Side-chain recognition between a minibinder and a Flavobacterium immunity protein

A phenylalanine on a strand near the target's C terminus lies among valine, leucine and glutamate side chains from three different segments of the binder. The target is an immunity 22 family protein from Flavobacterium, and the binder is an 87-residue minibinder. Every structure and every effect on binding described here is predicted by computation, not measured.

Target sequence: MGKYDGPYFETDNNVVSIWLAKTEYKKIPEDYWVENYEGEDDEAWNQFSNDFGFGSYNTDLVESFYDNTNFSKISTNNLLKFLSFSKSFIDAAKEKAEKLLIKESSYAYLIYNFEYDPLTTGITENNLFTFLGAFKFDKNSDSVEYFFNV

Starting binder sequence: MVVNVYMKKKALEKYLKALKEHVKGDVEVDVEVYDLINNEVVGVEHDFKEDTPEANEQHIDILVKTVSEVFGVPESEVRAELEEALS

A model of the two together, with the target as the first chain:
Amino acid sequence: MGKYDGPYFETDNNVVSIWLAKTEYKKIPEDYWVENYEGEDDEAWNQFSNDFGFGSYNTDLVESFYDNTNFSKISTNNLLKFLSFSKSFIDAAKEKAEKLLIKESSYAYLIYNFEYDPLTTGITENNLFTFLGAFKFDKNSDSVEYFFNV
Amino acid sequence: MVVNVYMKKKALEKYLKALKEHVKGDVEVDVEVYDLINNEVVGVEHDFKEDTPEANEQHIDILVKTVSEVFGVPESEVRAELEEALS
């Protein structure tokens, strides 16, 4: 008997949902990702999922990336290139970032097999993150092996 | 000229060896390496000291040859990627 009654965004389709940080990485609270067990069941969710209007999600399907050297913003394209299967979604993600005028970010947060829908939640962003989009990916594709950053 | 090359950590040793072979003569560069995501990706920062057009073309050639050797990508493709990043 779970407390949470939807919406649910998990999917067997190969879709990845991507969020980009609006702030410097260091300004994201350390406890933002801490699971909250104060719900009525064993369902664990964090401030991130609460902010974006969904419940628990499979953290084994999460991938994230940030530039560890100075924790600053880098181009959105470079931020996403090393992520798993990026060759299959990077062009679509880049196009969406250009439409949203998000040229750079400090932190990317990805949930695989998760098709977030802001039309359902009414939430596209908060003060820390903007939802970039949900993109098809190919499990047989690779990430980029190297890239230049100037 | 400051250029970072990000790569999977497993390529780092091969990269540094190749870089040393291609940095020649009077080229002055400071190289720093730092870890990225979960110690699986590294950044190699190259701080080439001279900033003349002639020196910068030499710096570009060093980077292109090093990356091409390590990752097996044709030099022309590597150069196009580097020039785009510098633009």

That phenylalanine is target Phe148. On either side of it, target Phe147 and Asn149 form backbone hydrogen bonds with the binder's first strand. Each mutant is compared with the parent sequence, meaning the best design up to that point.

The first mutant has histidine in place of Asn4 and isoleucine in place of Val41. Asn4, on the first strand, hydrogen-bonds to target Asn149, and Val41, on the third, rests against target Phe82. The mutant is predicted to bind about as tightly as the parent sequence, which is retained. His4 loses a side-chain hydrogen bond but keeps the backbone pairing, and Ile41 still meets target Phe82, so the contacts that matter probably survive.

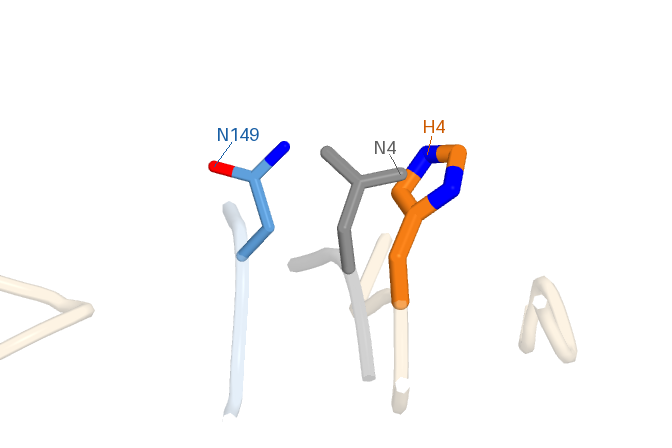
Histidine in place of binder Asn4 beside target Asn149, with the old side chain gray, the new one orange and target residues blue. The close-ups each come from a single predicted structure, whose polar contacts are dashed; the text goes by what most predictions agree on, which may be fewer bonds.

The next mutant has glutamate in place of both Tyr6 and Leu63. Tyr6, on the first strand, touches target Phe82, Phe147 and Asn149, while Leu63, in the second helix, makes no consistent target contact. The computed result is a loss of binding, and the parent sequence stands. No reliable bound arrangement emerges. A charge among aromatic rings may be costly, but Glu63 could also disturb the binder's fold.

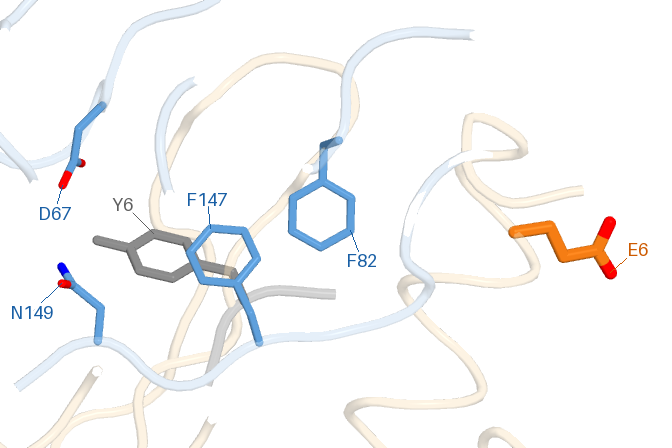
Glutamate in place of binder Tyr6, overlaid on the parent's pose, with target Asp67, Phe82, Phe147 and Asn149.

Phenylalanine in place of Leu36 comes with serine in place of Leu86. Leu36, in a loop, only grazes target residues 66 to 69, and Leu86, in the third helix, lies against target Val150. The pair leaves an about equally good binder in the prediction and is not adopted. Phe36 reaches target Asp67 and binder Ala85 meets target Phe148, but Ser86 scarcely reaches target Val150 and binder Tyr6 loses its hydrogen bond to target Asn149. Gains and losses may cancel.

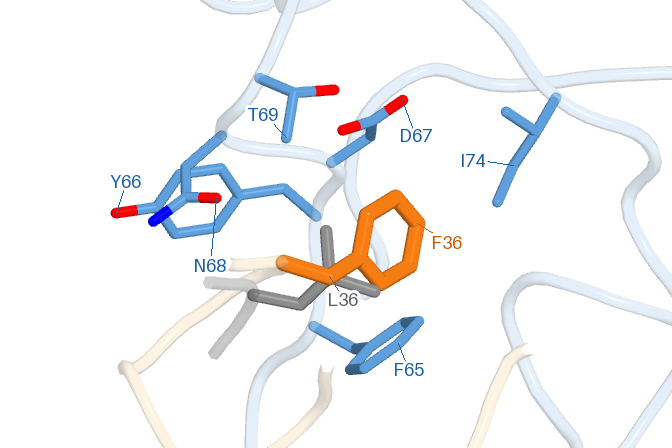
Phenylalanine in place of binder Leu36, with target Phe65 through Thr69 and Ile74.

Tryptophan in place of Tyr6 is paired with phenylalanine in place of Met7. Tyr6 sits against target Phe82, Phe147 and Asn149, while its neighbor merely brushes target Phe82, Glu145 and Tyr146. Put simply, the mutant is expected to stick much as before, and the parent sequence stays. Trp6 extends to target Phe65 and Asp67, and Phe7 leans on target Tyr146. The added surface may only offset the lost hydrogen bond to target Asn149.

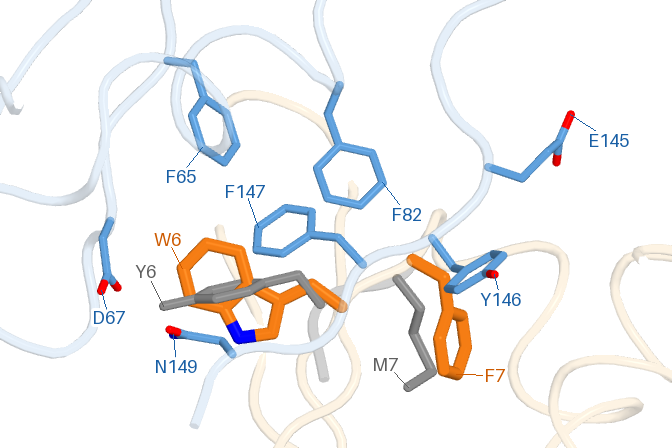
Tryptophan and phenylalanine in place of binder Tyr6 and Met7, with target residues including Phe65, Asp67, Phe82 and Tyr146.

Another mutant has valine in place of Leu36, which skims target residues 66 to 69, and glutamate in place of Ile37, which touches target Phe65. Predicted binding comes out stronger, and this becomes the parent sequence. Val36 settles against target Asp67 and forms a backbone hydrogen bond with target Asn68, while Glu37 keeps the Phe65 contact. The loop appears to seat more closely, though neither mutation can be credited alone.

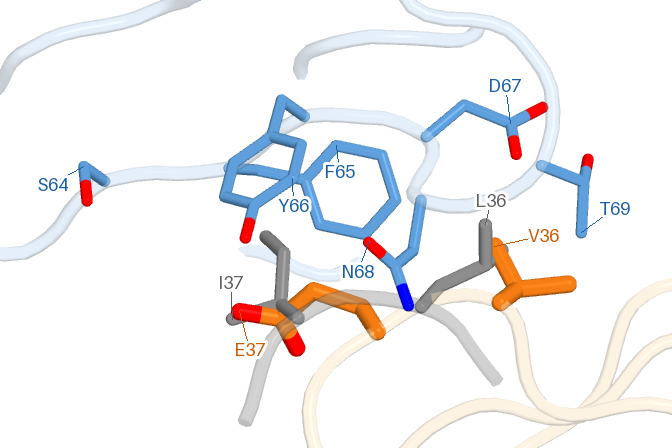
Valine and glutamate in place of binder Leu36 and Ile37, with target Ser64 through Thr69.

Alanine in place of Gly43 accompanies isoleucine in place of Leu82. Gly43, on the third strand, has no lasting target contact, and Leu82, in the third helix, touches target Phe148. The modelled complex holds together more tightly, and both mutations are kept. Ala43 remains off the interface and Ile82 stays on Phe148. Binder Val41, Val73 and Ala85 gain contacts with target Phe65, Tyr146 and Phe148, respectively, suggesting that better nonpolar packing outweighs the loss of hydrogen bonds to target Asn149.

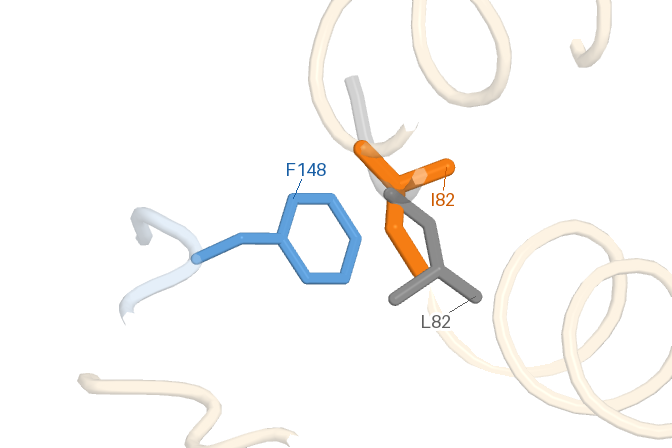
Isoleucine in place of binder Leu82, beside target Phe148.

Serine in place of Asn38 is combined with asparagine in place of Glu45. Asn38, in the loop, hardly reaches target Tyr66, and Glu45, on the third strand, has no regular partner on the target. The result is a predicted gain in binding, and both enter the parent sequence. Ser38 fits against target Phe65 and Tyr66 and hydrogen-bonds to the Tyr66 backbone. Asn45 meets target Phe71, and binder Glu37 leaves target Phe65 to hydrogen-bond with target Asn68. A closer-fitting loop is a plausible cause, although either mutation may contribute.

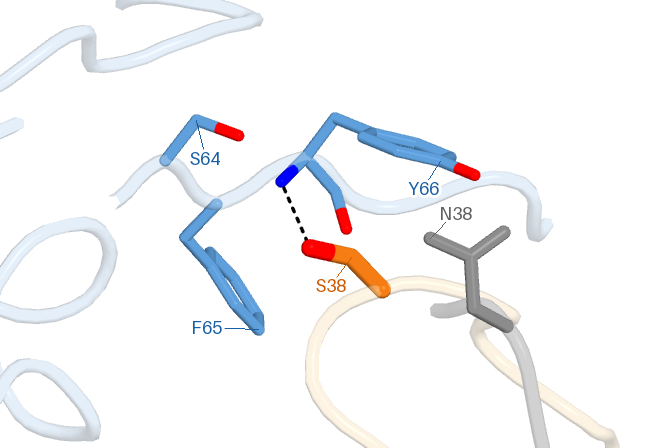
Serine in place of binder Asn38, with the old binder overlaid on the new pose beside target Ser64, Phe65 and Tyr66.

Leucine in place of binder Phe71 changes a second-helix residue that touches target Glu145 and Tyr146. This leaves a stronger binder in the prediction and is carried forward. Leu71 touches only Tyr146, and binder Glu81 exchanges its hydrogen bond to that tyrosine for a salt bridge with target Lys81. Binder Val3 slips off target Val150. The smaller side chain may let the helices settle more favorably.

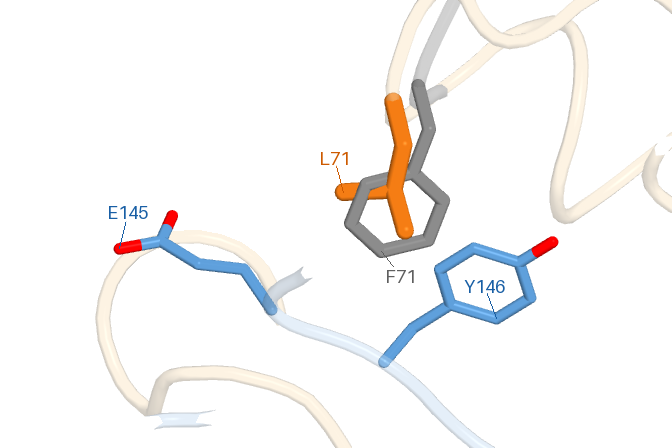
Leucine in place of binder Phe71, with target Glu145 and Tyr146.

The following mutant has valine in place of Tyr6 and phenylalanine in place of Leu71, which lies on target Tyr146. By now Tyr6 hydrogen-bonds to target Asp67 as well as touching target Phe82, Phe147 and Asn149. In short, the mutant is expected to stick far less tightly, and it is set aside. Val6 reaches neither Asp67 nor Asn149, binder Phe71 resumes its former contacts, and the binder's loop loses some of its hold. Both mutations probably cost something, since one shortens a well-connected side chain and the other reverses a gain.

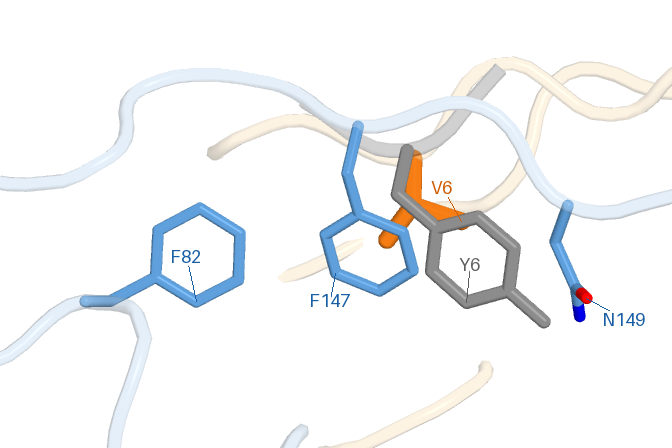
Valine in place of binder Tyr6, with the old binder overlaid on the new pose beside target Phe82, Phe147 and Asn149.

Tryptophan in place of Ser38 alters the loop residue lying against target Phe65 and Tyr66. Computed binding comes out weaker, so serine stays. Trp38 finds no stable contact, and binder Glu37 and Val41 lose their packing against target Asn68 and Phe65, despite small gains along the first strand. The indole is probably too large for the space that serine occupies.

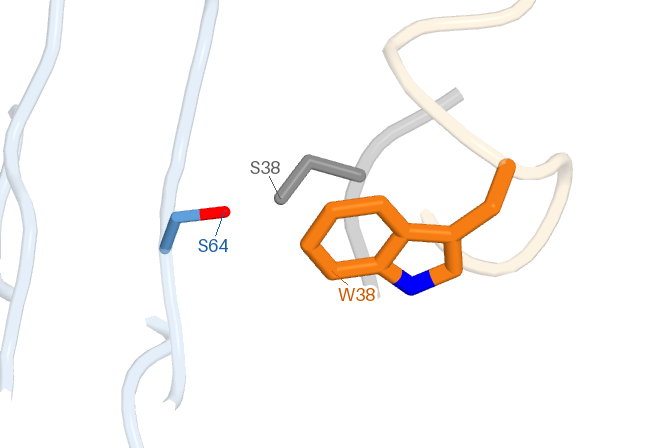
Tryptophan in place of binder Ser38, with the old binder overlaid on the new pose beside target Ser64.

Valine in place of Ser38 comes with leucine in place of Ile82. Ser38 hydrogen-bonds to the backbone of target Tyr66, and Ile82 touches target Phe148. The complex is predicted to be less tight, and the parent sequence is unchanged. Val38 still touches target Phe65 and Tyr66 but has no hydroxyl for the hydrogen bond, while Leu82 stays on Phe148. The missing bond is a likely cause, though the helix mutation may share responsibility.

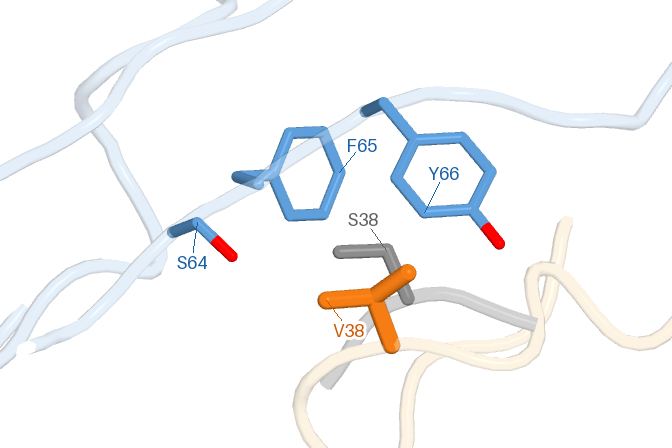
Valine in place of binder Ser38, with target Ser64, Phe65 and Tyr66.

Serine in place of Val36 changes a residue that touches target Phe65 and Asp67 and pairs with the backbone of target Asn68. The computed result is a large loss of binding, and valine is retained. Ser36 hydrogen-bonds to Asn68 but gives up the backbone pairing and valine's packing, and binder Glu37 and Ser38 lose contacts too. A nonpolar side chain here seems to help position the whole loop.

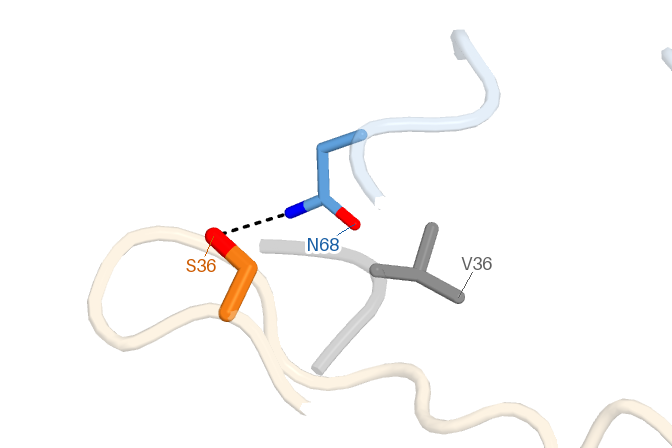
Serine in place of binder Val36, with the old binder overlaid on the new pose beside target Asn68.

In the third helix, a mutant has isoleucine in place of both Glu81 and Ala85. Both original residues touch target Phe148, and Glu81 also meets target Tyr146 and pairs with target Lys81. The mutations leave a much weaker binder in the prediction and are dropped. Ile81 keeps the aromatic contacts but cannot form the salt bridge. Ile85 spreads onto target Asn149 and Val150, where binder Tyr6 and Leu86 lose their packing. Lost charge pairing, crowding or both could be responsible.

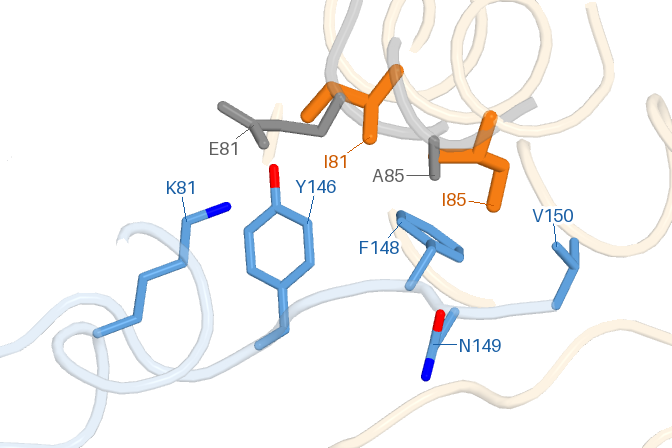
Isoleucine in place of binder Glu81 and Ala85, with target Lys81, Tyr146, Phe148, Asn149 and Val150.

Phenylalanine in place of Tyr6 changes only the hydroxyl of the residue that touches target Asp67, Phe82, Phe147 and Asn149. Put simply, this binder is predicted to stick far less tightly, and tyrosine stays. Phe6 preserves the packing and backbone pairing but lacks the hydrogen bond to Asp67, and binder Val41 loses target Phe65. That bond appears important in this parent sequence. Tryptophan may have been tolerated earlier because the bond had not yet formed.

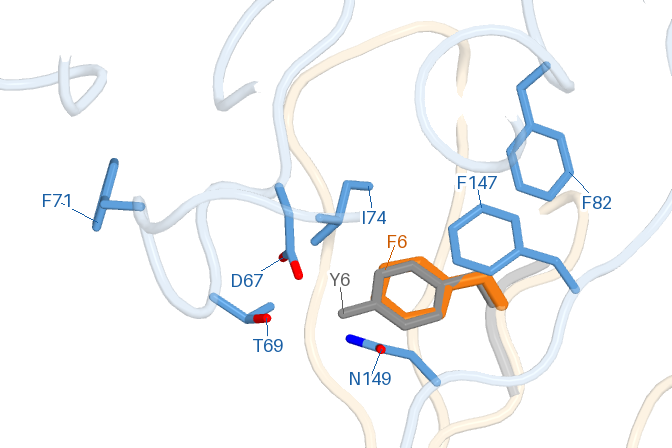
Phenylalanine in place of binder Tyr6, with target residues including Asp67, Phe82, Phe147 and Asn149.

Arginine in place of Lys8 alters a first-strand residue resting on target Phe82. Predicted binding comes out stronger, and arginine joins the parent sequence. Arg8 keeps that contact, hydrogen-bonds to the Phe82 backbone and to target Ser143, and forms a salt bridge with target Glu145. Its broad guanidinium group can probably engage these partners together more readily than lysine's amine can.

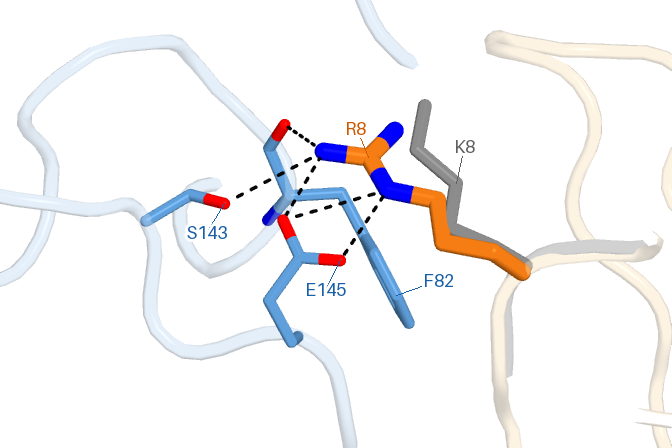
Arginine in place of binder Lys8, with target Phe82, Ser143 and Glu145.

Leucine in place of Arg8 is paired with isoleucine in place of Tyr34. Arg8 engages target Phe82, Ser143 and Glu145, and Tyr34, on the second strand, touches target Thr69. The complex is predicted to be far less tight, and the parent sequence stands. The mutant cannot be placed on the target with confidence, so its contacts are unknown. Leucine cannot reproduce arginine's polar bonds, but the loss of Tyr34 may also matter.

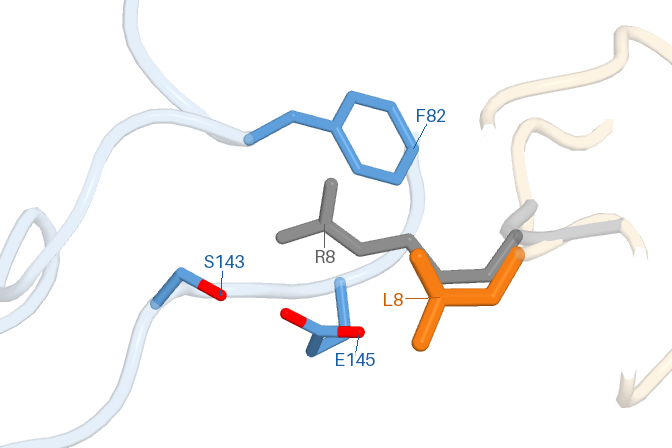
Leucine in place of binder Arg8, overlaid on the parent's pose, with target Phe82, Ser143 and Glu145.

The best design is therefore the parent sequence that gained arginine at position 8. It differs from the start by Arg8, Val36, Glu37, Ser38, Ala43, Asn45, Leu71 and Ile82. Its predicted binding is far better than that of the starting design, and its interface is modelled with confidence.

Final binder sequence: MVVNVYMRKKALEKYLKALKEHVKGDVEVDVEVYDVESNEVVAVNHDFKEDTPEANEQHIDILVKTVSEVLGVPESEVRAEIEEALS

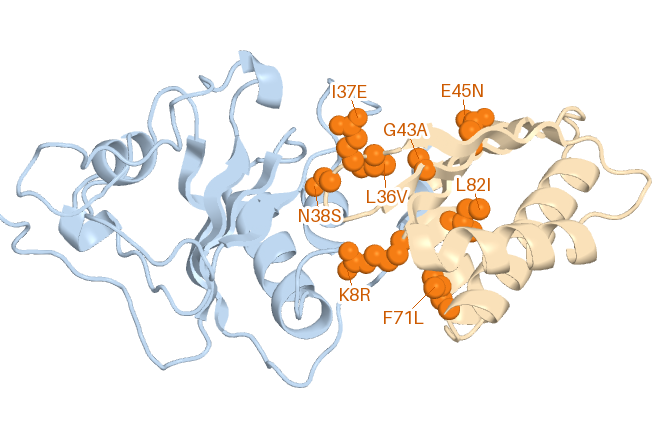
The final complex, with the target pale blue, the binder pale orange and the side chains that differ from the start as orange spheres.

Against this target, the predictions favor a binder strand that pairs, through positions 4 and 6, with the backbone of target Asn149 and Phe147. Position 6 is best served by tyrosine, whose ring meets target Phe82 and Phe147 while its hydroxyl reaches target Asp67, and position 8 by arginine facing target Ser143 and Glu145. In the binder's loop, they favor a nonpolar residue such as valine at 36 and a small hydrogen-bonding serine at 38, set against target Phe65 through Asn68. In the helices, they favor aliphatic side chains around target Tyr146 and Phe148, notably leucine over phenylalanine at 71, and the best design keeps Glu81 opposite target Lys81 and a small Ala85.

The predictions argue against removing the hydroxyl at binder position 6, placing serine at 36 or adding a bulky ring at 38. Less certainly, because the mutations came in pairs, they also disfavor glutamate or valine at 6, nonpolar replacements for the charges at 8 and 81, and extra bulk at 85.